Biochemist: Which surface of the target, a DUF433 domain-containing protein from Pseudomonadota, does this antibody Fv cover?

The target sequence is: MMSSAIRVQPVPFGVVPCFAGTQVPVKSMFDYLEAGETLDEYLEQYPSVTHTLAIKVLEDSRKSLLTN

The starting Fv is: VH: EVQLQQSGPELVKPGASVKISCKASGYTSRVFPINWMKQSPEKSLEWIGEIHPRYGYTTDNQKFKAKATLTVDKSSSTAYMQLKSLTSEDSAVYYCARLARPYWGQGTSVTVSS VL: DIVLTQSPASLAVSLGQRATISCRASESVSNDDTNVLQWYQQKPGQPPKVLIYAASKLESGVPARFSGSGSGTDFSLNIHPVEEDDIAMYFCQQRLQMPYTFGGGTKLEIK

Predicted structure:
């Protein structure tokens, strides 16, 4: 189930899930975190993404894993 | 220390294309997008777009979508911007930069003359 | 697109006095977390250098005589006391909404 903090956006060759109200792909947050960067450093790069949106996506991802 | 090194000045004829390079050193740029800006003498700085260094995704300013193409060579940590169908209005200094934890390249002057 | 309007376009200030540069946005550049507005200094032949981020936070290594204020749509850069080294162009930039946009610039001169 897709989080309410996510909307798909058209790109060349398909669509990409973005933080709601932005053109920022959600995948970029996971890329930054997986590369060892902090969430605060990520949010400085993409300030249209609020802490609330980022945390919501993280929480919904955790919830999805735990309910399976 | 972070450095973004851009390719040298270009003097070109109308209708030509040019490809500007931007090489990161002294700090990994794999995570942070490389942003491109245009500065002409009589205009403010304009954001052209950004390119994600790991995945090659771009976010373009629609104003420049037909003019500029952004690419990256991940193996050399080098971002590229190609400008096509050049006119005198494209004469400017072009910068690459990281805008979070900001650091700007030295700029690349492009002069289009007939 | 968010339009940033700087004023004045040119400003002449005596050494030791205060310079104030205004940046007005056509839409709010604030979200729930921060004001997403930066100030840059640019000297001839050089790339822009960031002075202020988040509207009011001083970048590391920037002298304390630079300060920023404002929120929402109205922002100011203050330089006090003005020194000869401050002769430059000054730009505001918003990074809240793509495309990112810049103000038209303000030229600071010493009279």
């Amino acid at each position: 189930m897709m989080s309410s903090a996510i909307r798909v956006q058209p790109v060349p060759f398909g669509v990409v899930p973005c933080f709601a109200g932005t053109q920022v792909p959600v995948k970029s947050m996971f890329d930054y975190l997986e590369a060892g960067e902090t969430l605060d450093e990520y949010l400085e790069q993409y300030p249209s993404v609020t802490h609330t949106l980022a945390i919501k996506v993280l929480e919904d991802s955790r919830k999805s894993l735990l309910t399976n | 220390e972070v450095q973004l090194q851009q390719s040298g000045p270009e003097l070109v004829k109308p209708g030509a294309s040019v490809k500007i390079s931007c090489k990161a050193s002294g700090y990994t740029s794999r995570v942070f997008p490389i942003n491109w800006m245009k500065q002409s003498p009589e205009k403010s700085l304009e954001w052209i777009g950004e390119i994600h260094p790991r995945y090659g995704y771009t976010t373009d300013n629609q104003k420049f979508k037909a003019k500029a193409t952004l690419t990256v060579d991940k193996s050399s940590s080098t971002a590229y911007m190609q400008l096509k169908s050049l006119t005198s209005e494209d004469s400017a200094v072009y910068y690459c930069a990281r805008l979070a934890r900001p650091y700007w390249g030295q700029g690349t002057s492009v002069t289009v003359s007939s | 697109d968010i339009v940033l309007t700087q004023s004045p376009a040119s400003l002449a200030v005596s050494l030791g006095q205060r310079a104030t540069i205004s940046c007005r946005a056509s839409e709010s550049v604030s979200n729930d977390d921060t004001n997403v507005l930066q100030w840059y200094q640019q000297k001839p032949g050089q790339p822009p250098k960031v002075l202020i981020y988040a509207a009011s936070k001083l970048e590391s290594g920037v002298p304390a005589r630079f300060s920023g204020s404002g929120s929402g749509t109205d922002f100011s850069l203050n330089i006090h006391p003005v020194e000869e080294d401050d002769i430059a162009m000054y730009f505001c930039q918003q990074r809240l909404q793509m495309p990112y946009t810049f103000g038209g610039g303000t030229k600071l001169e010493i009279k």

Structural biologist: It covers acidic, tyrosine-bearing helices and their adjoining loops. Numbering runs sequentially along each chain; H: and L: mark the heavy and light chains, and target residues have no prefix. H:V31 rests against Y32 and E37, and H:P33 against Q45 and Y46. The light chain gathers around P47, with L:R95 hydrogen-bonding to the backbone of E44 and Q45. All structures and binding changes here are computed, not measured.

Biochemist: What does L:E59R do?

Structural biologist: It is predicted to be tolerated. This CDR-L2 glutamate has no stable contact, whereas arginine forms a salt bridge with E44. Hydrogen bonds to Y46 also appear, but H:V31 loses its backbone hydrogen bond to Y32, so the changes may cancel. The parent sequence, our best so far, stays.

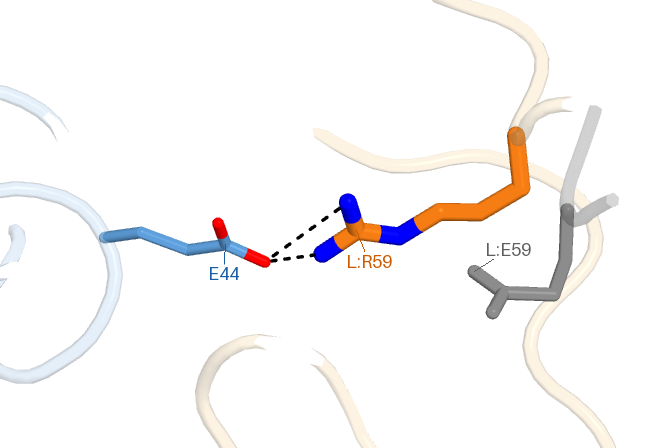
L:E59R is shown near E44, with the old side chain gray, the new one orange and the target blue. Each close-up shows one of several predicted models, with close polar atoms joined by dashes; a bond that most other predictions lack is treated as absent in the text.

Biochemist: And H:F32L/H:R101N?

Structural biologist: That design ranks about level with the parent sequence and is not kept. In CDR-H1, leucine packs against Y32, which phenylalanine only grazes. In CDR-H3, asparagine retains just a glancing contact with E44, where arginine also brushes E37 and E41.

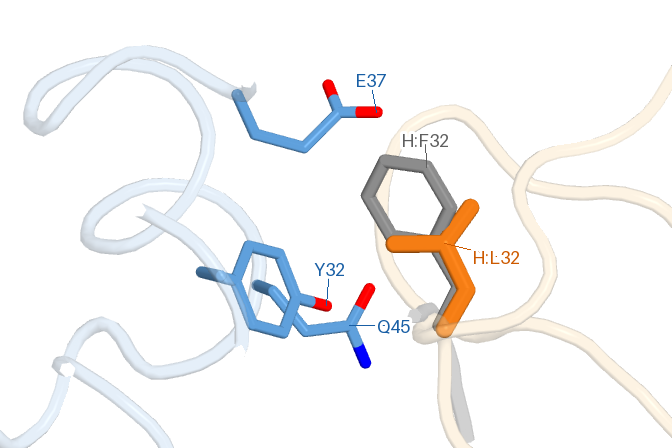
H:F32L is shown with target Y32, E37 and Q45.

Biochemist: How does H:N35T/L:R95M fare?

Structural biologist: Predicted binding is about the same, so neither substitution is adopted. Neither residue at H:35 engages the target. In CDR-L3, methionine still lies against P47 but cannot make arginine's hydrogen bonds to the backbone, and the pose shifts. A new bond from L:N31 to the S48 backbone may compensate.

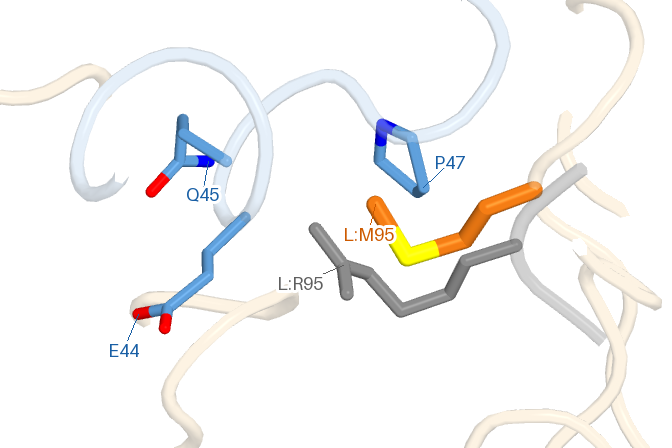
L:R95M is shown with target E44, Q45 and P47.

Biochemist: What about H:F32H?

Structural biologist: It is neutral in silico, leaving the parent sequence unchanged. Histidine skims Y32 and Q45 much as phenylalanine does. Y46 gains a hydrogen bond from H:E50 but loses its packing with H:P33.

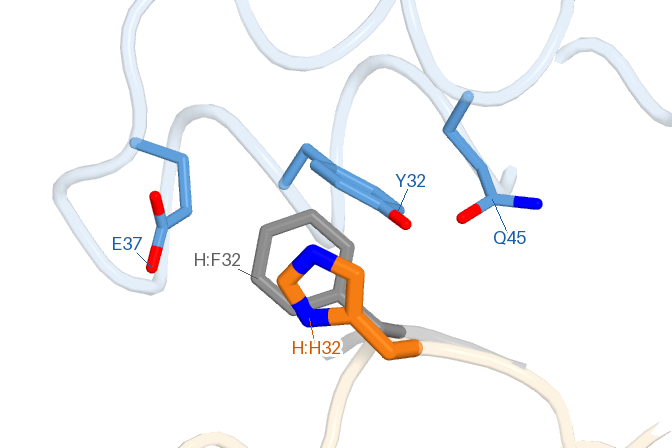
H:F32H is shown with target Y32, E37 and Q45.

Biochemist: What happens with H:Y27R/H:N35Y?

Structural biologist: The pair is predicted to be damaging and is dropped. Neither original CDR-H1 residue holds the target, and the design has no reliable pose to interpret. A disturbed loop is possible, but I cannot single out either substitution.

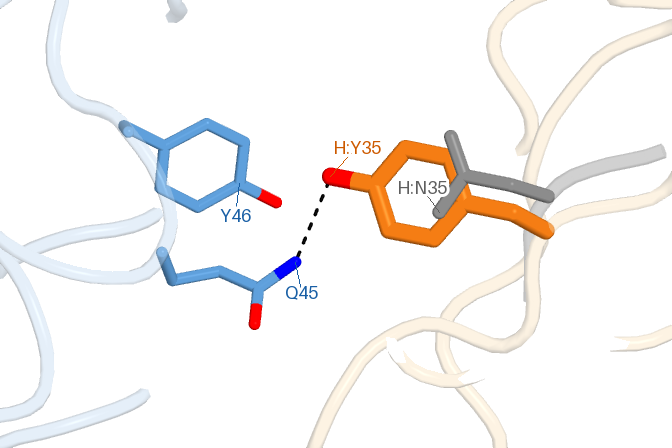
H:N35Y is shown with target Q45 and Y46.

Biochemist: And L:D33G, in CDR-L1?

Structural biologist: It is predicted to be tolerated, without displacing the parent sequence. Neither aspartate nor glycine makes a lasting contact in these models, and Y32 and Y46 merely exchange antibody partners.

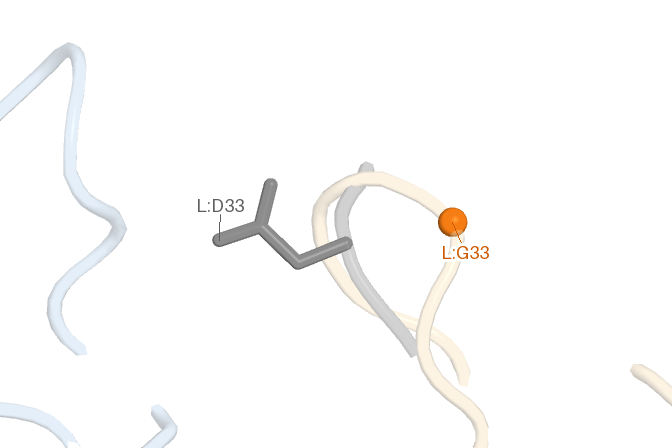
L:D33G is shown with the old binder laid onto the new pose and no target residue near enough to draw.

Biochemist: How does H:F32H/H:H52I compare?

Structural biologist: It outperforms the parent sequence in silico and replaces it. H:H32 now packs against Y32. In CDR-H2, the original histidine brushes Y32 and Y46, while isoleucine lightly touches P25, S28 and Y46. H:V31 gives up its bond to Y32 and contact with E37 to settle against D31 and A35, H:Y55 leaves D31, and H:E50 hydrogen-bonds to Y46. Since H:F32H alone is neutral, the gain seems to need the isoleucine, alone or in partnership, perhaps by letting the loops reseat.

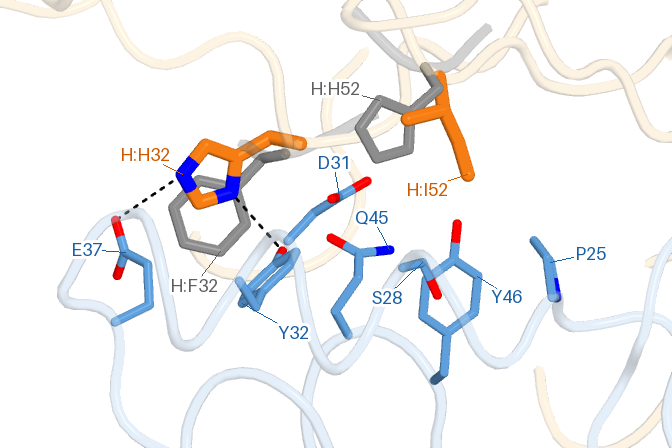
H:F32H/H:H52I is shown with target P25, S28, D31, Y32, E37, Q45 and Y46.

Biochemist: What does L:Y100F do?

Structural biologist: This design is expected to be a weaker binder, so tyrosine stays. Removing the hydroxyl ends a faint CDR-L3 contact with Y46. Elsewhere, H:T59 leaves Q23 and H:R101 loses a salt bridge with E37, although the L:M98 backbone gains a bond to Q23. The hydroxyl may help position the surrounding interface.

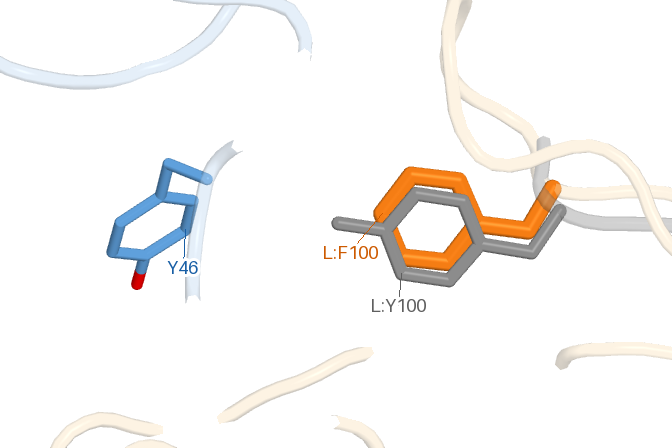
L:Y100F is shown with target Y46.

Biochemist: And L:D33S?

Structural biologist: The ranking hardly moves, and serine is not adopted. In the current parent sequence, the aspartate hydrogen-bonds to the backbone of target H51. Serine loses that bond, which suggests it is dispensable.

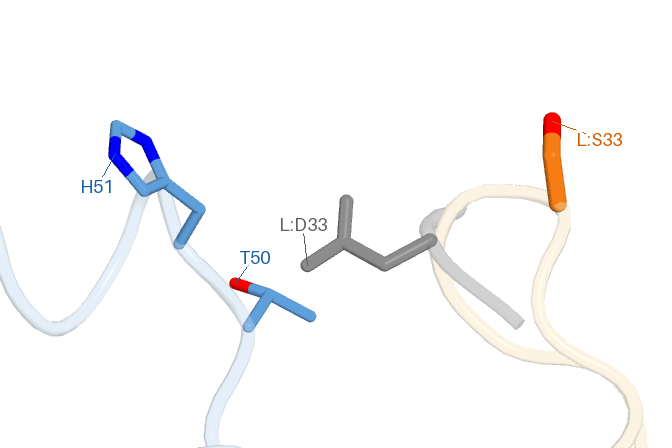
L:D33S is shown with target T50 and H51.

Biochemist: What about H:P33Q/L:D33S?

Structural biologist: It ranks far lower and is discarded. The CDR-H1 proline nestles against both Q45 and Y46. Glutamine keeps Q45 and bonds to its backbone, but abandons Y46, while H:Y55 and H:Y57 lose K27 and V16 respectively. Serine again loses the H51 bond, but is tolerated alone, which points to H:P33Q. A compact, rigid ring probably fits here better than a long polar side chain.

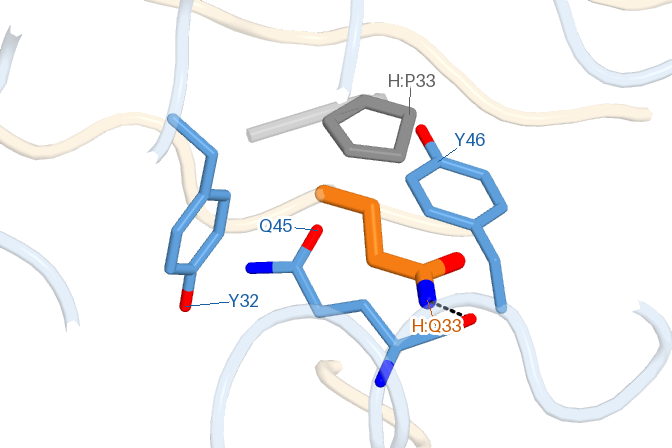
H:P33Q is shown with target Y32, Q45 and Y46.

Biochemist: How does H:Y57W/H:R101K do?

Structural biologist: It underperforms in silico, so the parent sequence stands. In CDR-H2, tyrosine covers V16 and P25, whereas the larger tryptophan covers F13 and P25. Arginine pairs with both E37 and E41, while lysine, lacking its broad charged group, keeps only E41. Either substitution could be responsible.

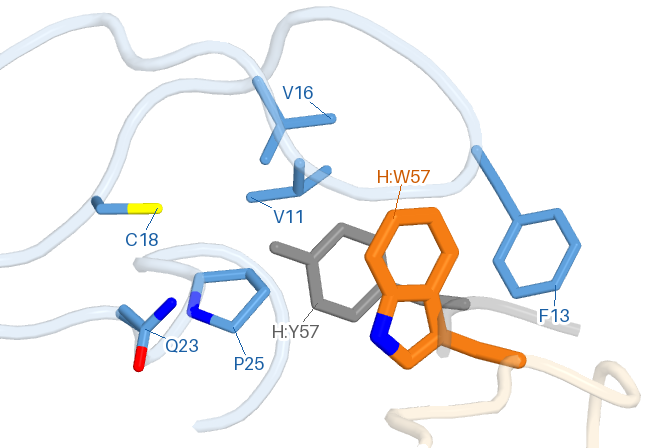
H:Y57W is shown with target V11, F13, V16, C18, Q23 and P25.

Biochemist: And H:A100N, in CDR-H3?

Structural biologist: Similar binding is expected, and alanine remains. Asparagine extends alanine's contact with Q45 to include E44, but neighbouring H:R101 loses its salt bridge with E37, possibly offsetting the extra packing.

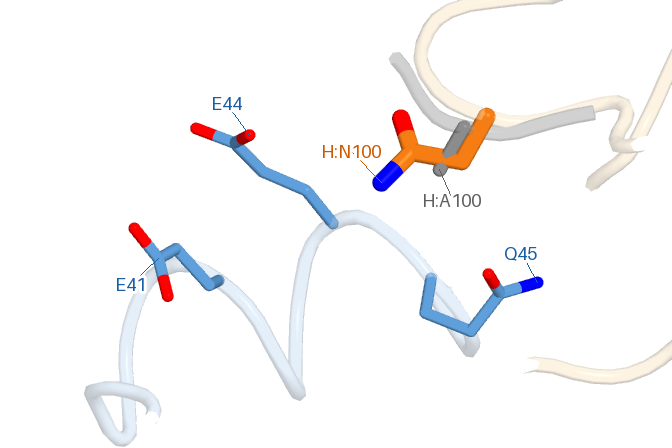
H:A100N is shown with target E41, E44 and Q45.

Biochemist: What comes of L:L96H?

Structural biologist: It is predicted to be severely damaging and is not retained. This CDR-L3 leucine only grazes P47 and S48, and with histidine the complex cannot be modelled with confidence. Such light contacts do not explain so large an effect.

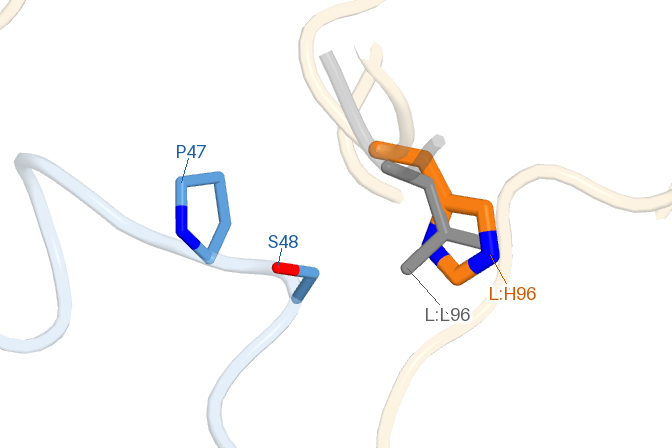
L:L96H is shown with target P47 and S48.

Biochemist: What about H:R101K/L:Y100F?

Structural biologist: That design ranks lower and is set aside. Lysine again holds E41 without E37, and phenylalanine again loses touch with Y46, as does the packing from H:E50. Because L:Y100F underperforms alone, this does not establish that lysine is harmful.

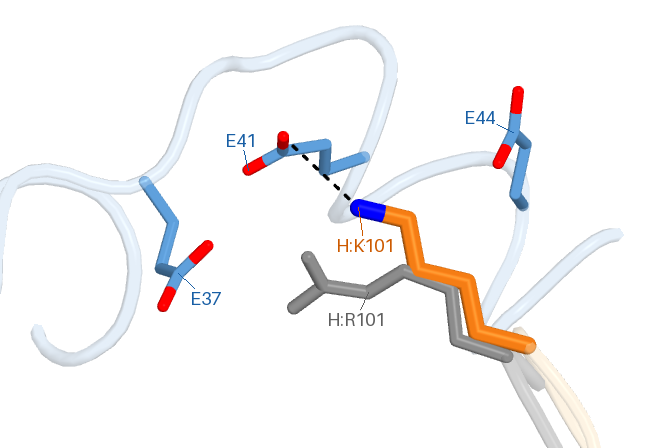
H:R101K is shown with target E37, E41 and E44.

Biochemist: And H:Y55D?

Structural biologist: It is predicted to be advantageous and joins the parent sequence. The CDR-H2 tyrosine lies against K27, whereas aspartate forms a salt bridge with it. That attraction presumably outweighs repulsion from nearby D31.

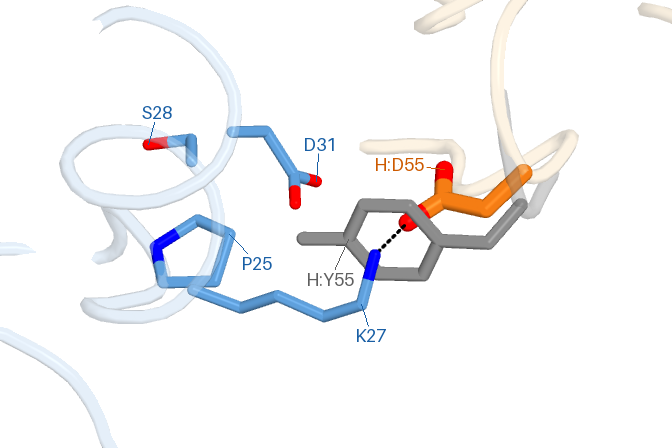
H:Y55D is shown with target P25, K27, S28 and D31.

Biochemist: Which design is best overall?

Structural biologist: The one carrying H:F32H/H:H52I/H:Y55D. It is expected to be a much stronger binder than the starting Fv, with moderate confidence in the modelled interface.

Its sequence is: VH: EVQLQQSGPELVKPGASVKISCKASGYTSRVHPINWMKQSPEKSLEWIGEIIPRDGYTTDNQKFKAKATLTVDKSSSTAYMQLKSLTSEDSAVYYCARLARPYWGQGTSVTVSS VL: DIVLTQSPASLAVSLGQRATISCRASESVSNDDTNVLQWYQQKPGQPPKVLIYAASKLESGVPARFSGSGSGTDFSLNIHPVEEDDIAMYFCQQRLQMPYTFGGGTKLEIK

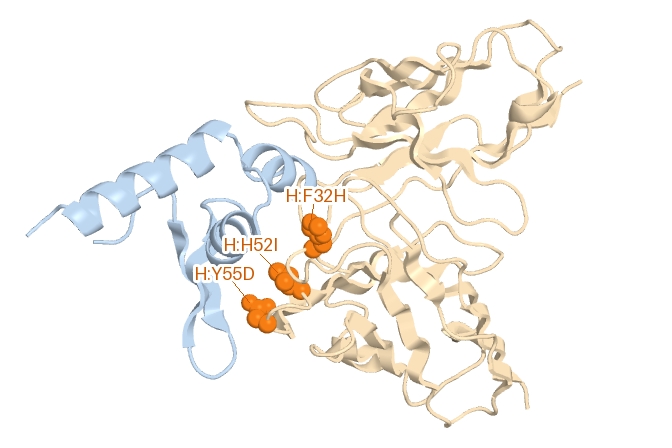
The final complex is shown with the target pale blue, the binder pale orange and the side chains of H:F32H/H:H52I/H:Y55D as orange spheres.

Biochemist: So what does this target want from a binder?

Structural biologist: The predictions favor compact side chains at the centre: H:V31 against D31, Y32 and A35, and especially H:P33 against Q45 and Y46. They favor H:H32 together with H:I52, with H:E50 hydrogen-bonding to Y46 and the H:Y57 ring covering V16 and P25.

Around that centre, they favor matching local charge. H:R54 meets D31 and E34, and H:R101 meets E41, but even on this acidic surface an aspartate at H:55 suits K27. On the light chain, L:N31, L:V36 and L:R95 surround P47, L:L96 meets S48, and L:M98 lies against Q23 and Y46.

They argue against glutamine at H:33, histidine at L:96 and phenylalanine at L:100, and against the pairs H:Y27R/H:N35Y and H:Y57W/H:R101K. Extra contacts at L:59 or H:100 bring no predicted gain, while lightly touching residues can matter, so each substitution is best judged across the whole interface.